Side-chain substitutions in a minibinder against a GNAT family N-acetyltransferase

The target was a GNAT family N-acetyltransferase from Burkholderiaceae.

Target sequence: MRALTREADEAAVLRLFLAAPAYTLAVEGRMPCQDDVDDFFDGMPPGKRAADKFMLGFELGAETIGCADLIRAHPEPDCAFLGLLLFDQARQGRGHGRAALGLIETLARGWGATRLRLRLAAVSSHPRAVAFWRREGFALCSRVSQPRFTGELLVMERAIG

Starting binder sequence: NRKNFDHKVPIEDYKRLIQLHDEGLDLIEDGKATVESLEALFKEFKDIGDKNAKIMKPPDKFFYNGGKKGFEDLIEEFKKKEAEKKK

Modelled complex:
Amino acid sequence: MRALTREADEAAVLRLFLAAPAYTLAVEGRMPCQDDVDDFFDGMPPGKRAADKFMLGFELGAETIGCADLIRAHPEPDCAFLGLLLFDQARQGRGHGRAALGLIETLARGWGATRLRLRLAAVSSHPRAVAFWRREGFALCSRVSQPRFTGELLVMERAIG
Amino acid sequence: NRKNFDHKVPIEDYKRLIQLHDEGLDLIEDGKATVESLEALFKEFKDIGDKNAKIMKPPDKFFYNGGKKGFEDLIEEFKKKEAEKKK
């Protein structure tokens, strides 16, 4: 796992969106576009700073096979918000997502917060993603309707040890 | 960088390619996958690829070739598993 920057890693993140179109199609009903890459690097909740945004790459040898967008202390000081966990579709079903969650948790524990929670939003129209989160021990907190998405947002979370 | 998102394969064919890959993973996760069932999914996957071969652009090819390799690897793995069960 490594930190990503737009200057060094835009091409790698672009390739991941192209290699994993199922997420964008299921969630937004469209093919991936440059806006998705821009959102990965630049997207931030109101009130958060660059120091709170973690753009992470997951590697197999020299290849970047996945990426994550993690926001510290959002929406609450004891939460880490996982905005995206995206893997090359050909690499899915091989345990890489679980391994990435372990690394993300280790990073978040290093922030020194006690009783930390990992939170995310899954779109109900992407059942394979929802099933993954449930298997990884995430529980439903709330449902939110968002017009731009093809289904409800399922806000889910899990305690970090 | 807009050229990197130039998709020519029809979106419905894209959706079917994705669905076939996901069906293969679902069969594996449910413990129902066989060489025969994975080969049937892969045949349809390749037929769609062949139908679109002349119009595919680099974004299309990037996704298609990855999925093709994924199917090939899974089928090879299951052939080994089935051969071991006969012993």

All structures and effects on binding described here were predicted by computation, not measured in a laboratory.

The F5Y variant was predicted to form a worse interface than the incumbent, meaning the best design so far, here the starting binder. F5, in a binder loop, had nestled against target L14, L18, P32, C33 and Q34. With tyrosine, the binder could not be placed reliably, so the new contacts were unknown. The added hydroxyl may have been hard to accommodate in this largely nonpolar patch.

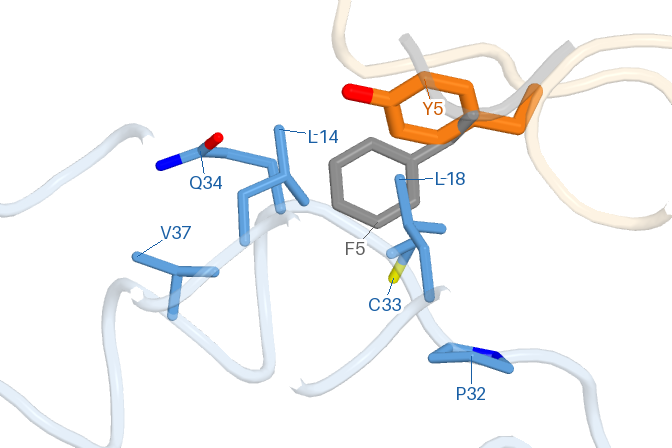
F5Y is shown with target L14, L18, P32, C33, Q34 and V37, with the old side chain gray, the new one orange and the target's residues blue. The close-ups each come from a single predicted structure, whose polar contacts are dashed; the text counts only contacts that most of the models share.

F63L yielded a binder expected to grip the target less firmly than the incumbent. F63, in binder helix 3, had rested on target P21 and Q89, whereas the variant's position was uncertain. Aromatic rings often stack well on proline, and leucine may have been unable to replace that flat surface.

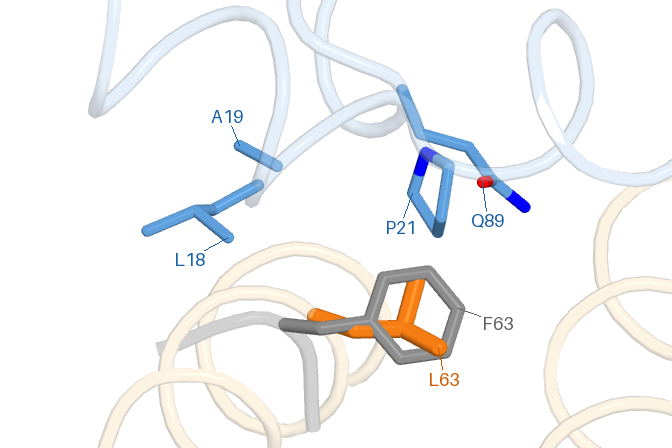
F63L is shown with target L18, A19, P21 and Q89.

D73R hurt predicted binding badly. D73, in binder helix 3, had only grazed target R94, and no dependable arrangement emerged for the variant. Reversing the charge beside an arginine plausibly turned a loose attraction into repulsion.

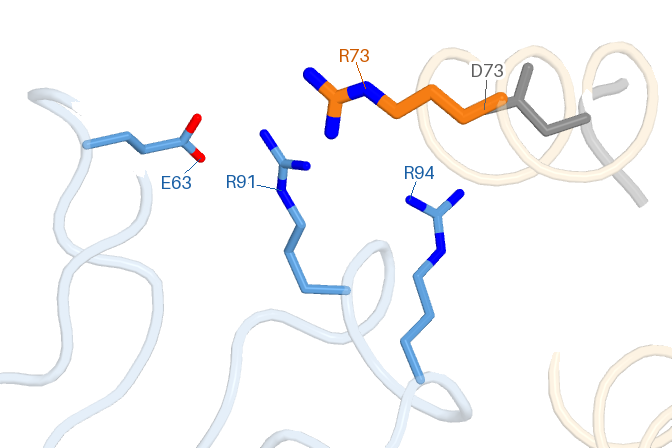
D73R is shown with target E63, R91 and R94.

The L74D variant engaged the target less strongly than the incumbent in the prediction, and its placement was unclear. Binder L74 had also just brushed target R94, so the loss of that contact explained little. An acid might seem suited to this neighborhood, but aspartate favors helices less than leucine does and may have unsettled helix 3.

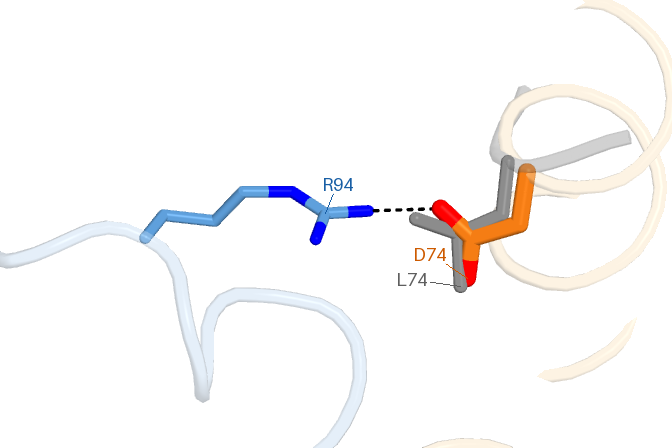
L74D is shown with target R94.

Adding E29I was expected to make binding much weaker. E29, in binder helix 1, had joined D22 and D26 in forming salt bridges to target R128. The variant had no trustworthy docked position, but isoleucine cannot pair with a charge, which suggested that the acidic group mattered.

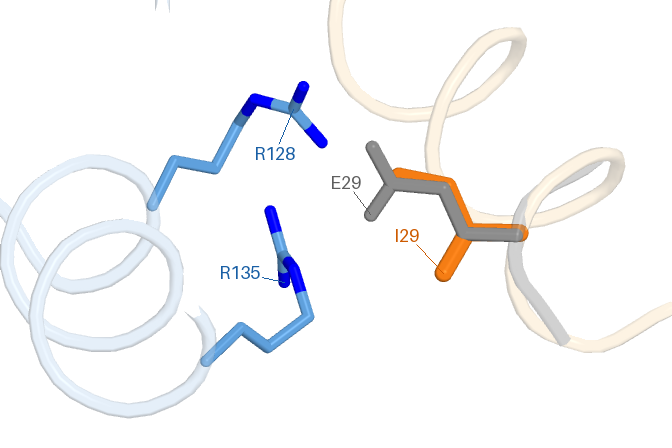
E29I, laid onto the earlier design's pose, is shown with target R128 and R135.

Modelling F5H suggested far poorer binding, with no settled orientation on the target. Histidine kept a ring at the binder position facing target L14, L18 and P32, but a smaller, more polar one. Together with F5Y, this implied that the patch favored a nonpolar ring over one bearing hydrogen-bonding groups.

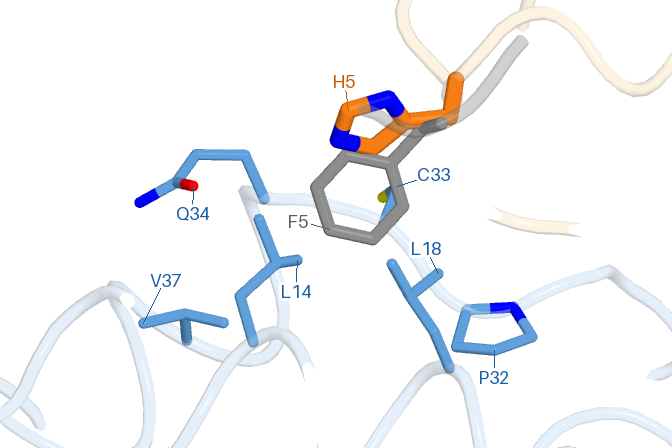
F5H is shown with target L14, L18, P32, C33, Q34 and V37.

The predicted interface for Y14R was far worse than the incumbent's. Y14, in binder helix 1, had lain against target P21 and M31, while the variant could not be positioned with confidence. A flexible, charged arginine was probably a poor replacement for a broad ring over these nonpolar residues.

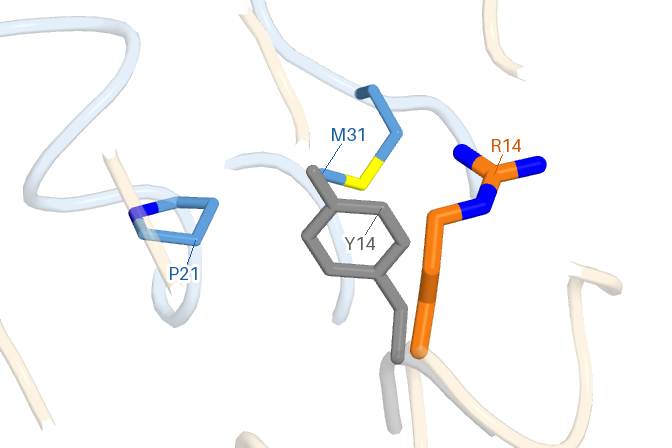
Y14R is shown with target P21 and M31.

N1Y gave a binder predicted to hold the target much less firmly. N1, at the binder's amino terminus, had made only glancing contact with target Q34, and the variant's binding geometry was unresolved. So marginal a contact did not account for so large a loss.

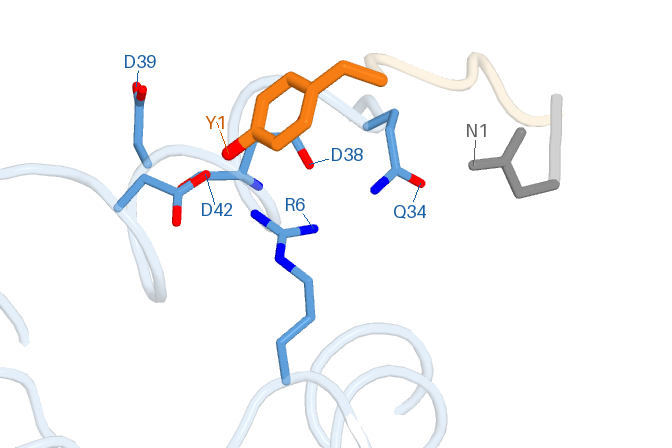
N1Y, laid onto the earlier design's pose, is shown with target R6, Q34, D38, D39 and D42.

L25F did considerable harm to computed binding. Binder L25 had leaned on target R128 from among the acidic residues of helix 1. No reliable complex was obtained with phenylalanine, whose larger, rigid ring may have crowded the arginine and its salt bridges.

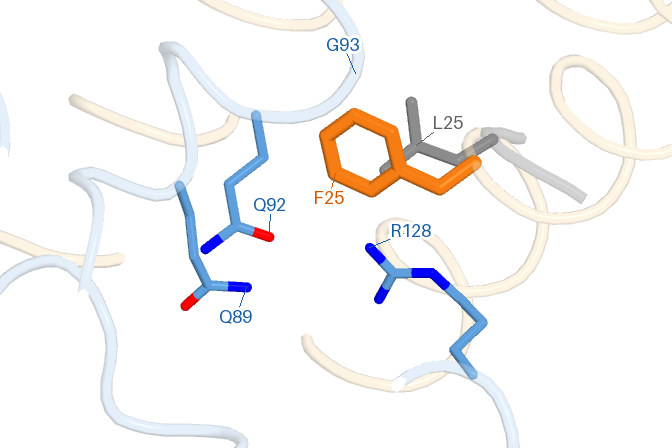
L25F is shown with target Q89, Q92, G93 and R128.

The H7N variant was predicted to engage the target far more strongly than the incumbent. H7, in a binder loop, had packed against target M31, whereas asparagine only skimmed L18 and M31. Elsewhere, binder R2 gained contacts with target R30 and C33, despite bringing its positive charge close to that of R30. The smaller residue may have let the amino-terminal loop settle differently, although the contacts did not fully explain the gain. H7N was carried forward as the new incumbent.

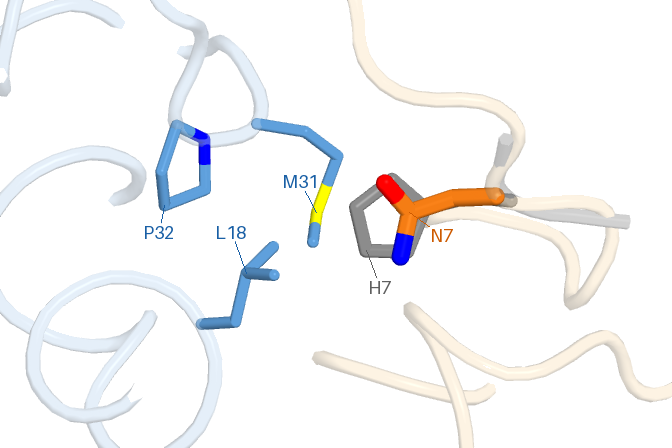
H7N is shown with target L18, M31 and P32.

Introducing I11V was expected to weaken binding. In the incumbent, I11 of binder helix 1 had touched target M31. Valine met target L25 instead, and binder H21 lost its hydrogen bond to target Q89. Being one carbon shorter, valine probably covered this nonpolar surface less well.

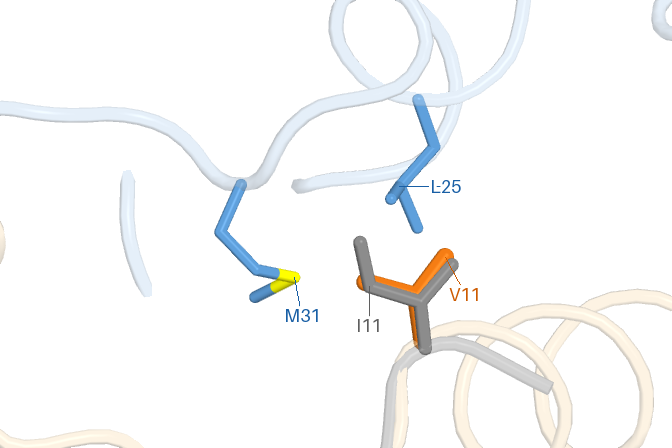
I11V is shown with target L25 and M31.

The prediction for E29Q pointed to much poorer binding and left the binder's position in doubt. Glutamine kept nearly the shape of binder E29 but could not form its salt bridge to target R128. Since isoleucine had also fared badly here, negative charge seemed to be the feature that counted.

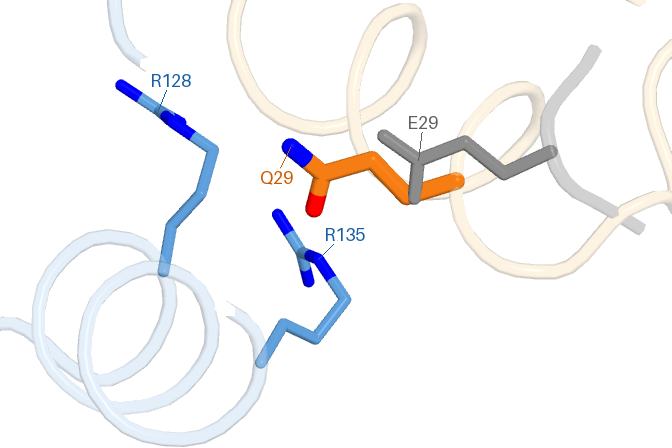
E29Q is shown with target R128 and R135.

With E77A, the modelled interface was much worse than the incumbent's. E77, in binder helix 3, had formed a salt bridge with target R94, and the variant found no convincing placement. Alanine suits helices, so the missing charged side chain was the likelier cause, in keeping with D73R near the same arginine.

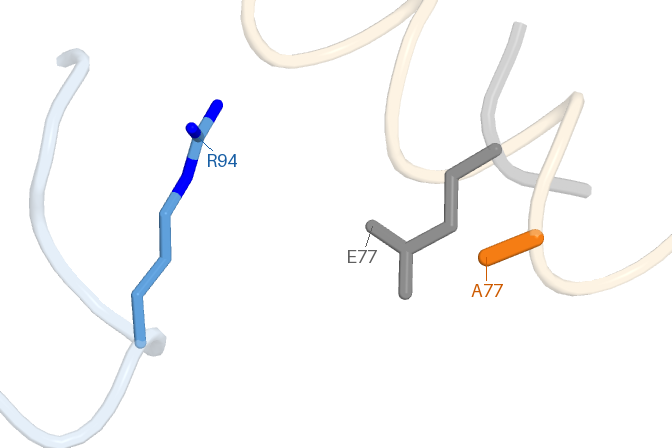
E77A is shown with target R94.

G70M produced a binder with a far looser predicted grip. G70, in binder helix 3, had lightly touched target A90, and the variant's contacts could not be established. Glycine allows a helix to approach a surface closely, and methionine may simply have had no room.

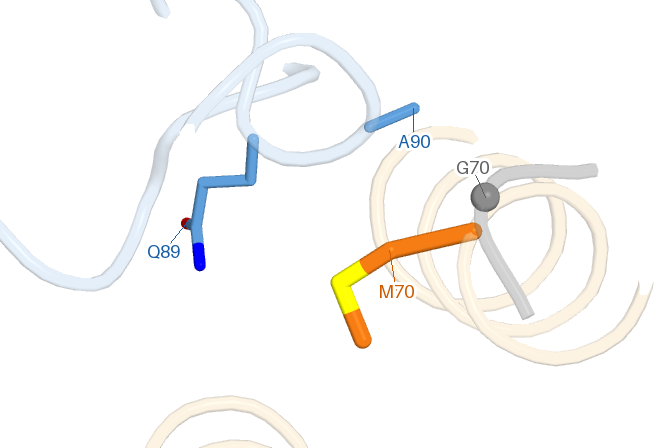
G70M is shown with target Q89 and A90.

G67Q helped predicted binding. G67, a turn earlier in binder helix 3, had made no consistent contact with the target. Glutamine reached across to pack against target Q89 and hydrogen-bond to the backbone of A90. Binder H21 and F63 lost their contacts with Q89, including the H21 hydrogen bond, but the new attachment to this target loop apparently outweighed them. The variant, carrying both H7N and G67Q, became the incumbent.

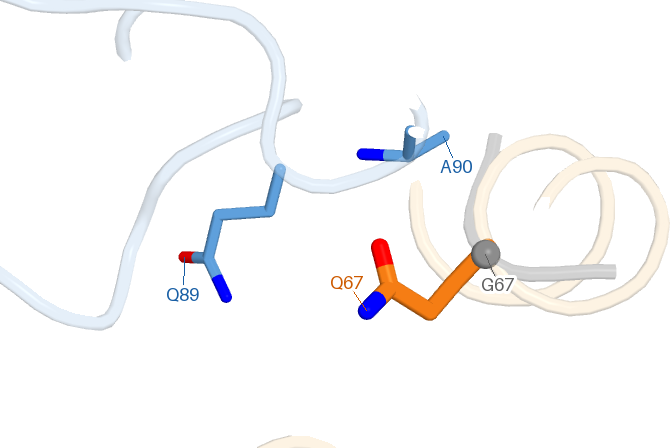
G67Q is shown with target Q89 and A90.

The F63I variant engaged the target much less strongly than the incumbent in the model. Binder F63 had covered target A19 and P21, whereas isoleucine met L18 and M31. Other contacts shifted too. Binder N7 and I11 gained packing on target M31 and R30, respectively, and Q67 bonded to the backbone of target A19. Meanwhile, binder F5 left target Q34, Y14 left P21, and D22 lost its salt bridge to R128. Taken with F63L, this suggested that a branched aliphatic side chain could not seat the binder as the ring did.

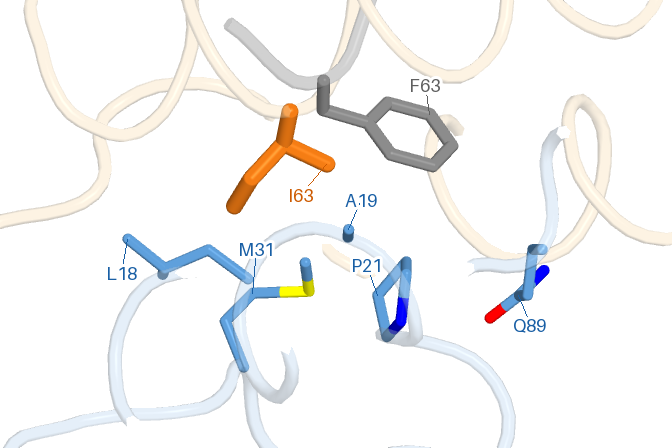
F63I is shown with target L18, A19, P21, M31 and Q89.

Adding P10V was predicted to make binding far weaker. Neither proline nor valine at this binder loop position kept up any contact with the target, yet binder F5 lost its packing on target L14, L18 and P32. Proline restricts the backbone, so it probably held the loop in a shape that delivered F5 to its patch.

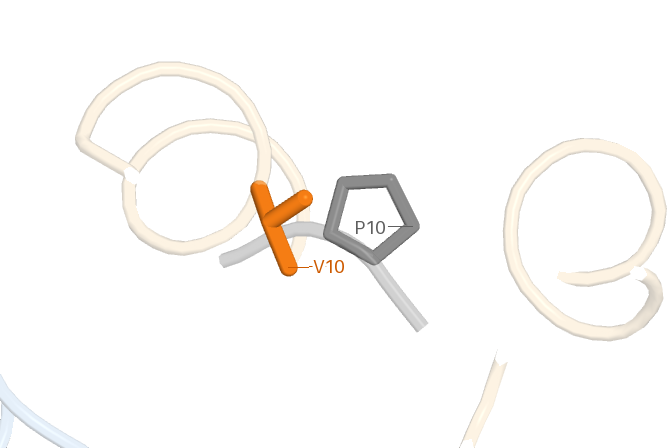
P10V is shown, with no target residue close enough to be drawn.

Modelling K57S suggested essentially unchanged binding. Neither lysine nor serine in this binder loop made lasting contact with the target, so the side chain probably contributed little to the interface. The incumbent was kept.

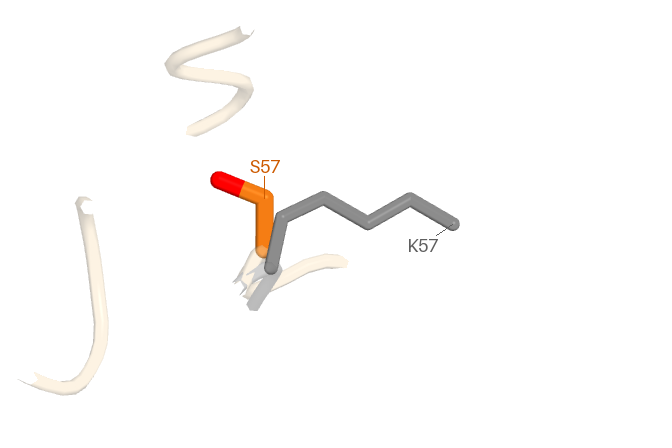
K57S is shown, with no target residue close enough to be drawn.

The best design overall carried H7N and G67Q. Its predicted binding was far better than that of the starting binder, and its interface was modelled with confidence.

Final binder sequence: NRKNFDNKVPIEDYKRLIQLHDEGLDLIEDGKATVESLEALFKEFKDIGDKNAKIMKPPDKFFYNGQKKGFEDLIEEFKKKEAEKKK

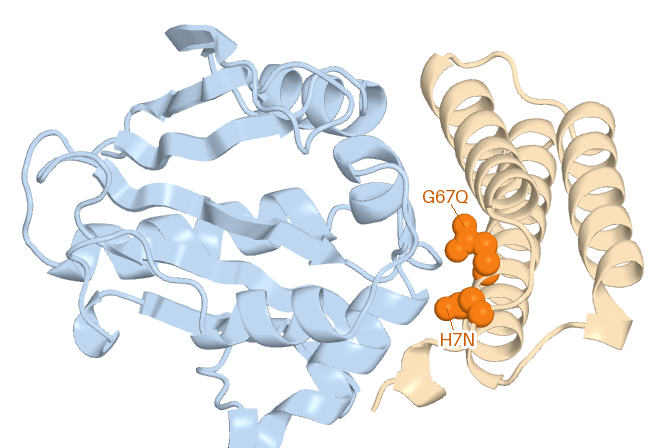
The whole final complex is shown with the target pale blue, the binder pale orange and the side chains that differ from the start as orange spheres.

For this target, the predictions favored a nonpolar core with rings in particular places: binder F5 against target L14, L18 and P32, Y14 against P21 and M31, and F63 against A19 and P21. Isoleucine was preferred to valine at binder position 11, facing target L25 and M31. Binder I18, P59 and F62 added packing in the final model, but were never varied.

Around that core, the predictions favored acids facing the target's arginines. Binder D22 and D26 paired with target R128, with binder L25 alongside, and E77 paired with target R94. Binder E29 also appeared worth keeping, since both neutral replacements fared badly, although its salt bridge was not among the final contacts. Glutamine at binder position 67 suited the target's Q89 and A90 loop, while asparagine at 7 and proline at 10 seemed to help by shaping the binder's own loop.

The predictions argued against polar rings at binder position 5, arginine at 14 or 73, branched aliphatic residues at 63, aspartate at 74, and added bulk at 1, 25 or 70. Many of those variants could not be placed reliably, so the reasons for avoiding them remained inferences from the incumbent's contacts.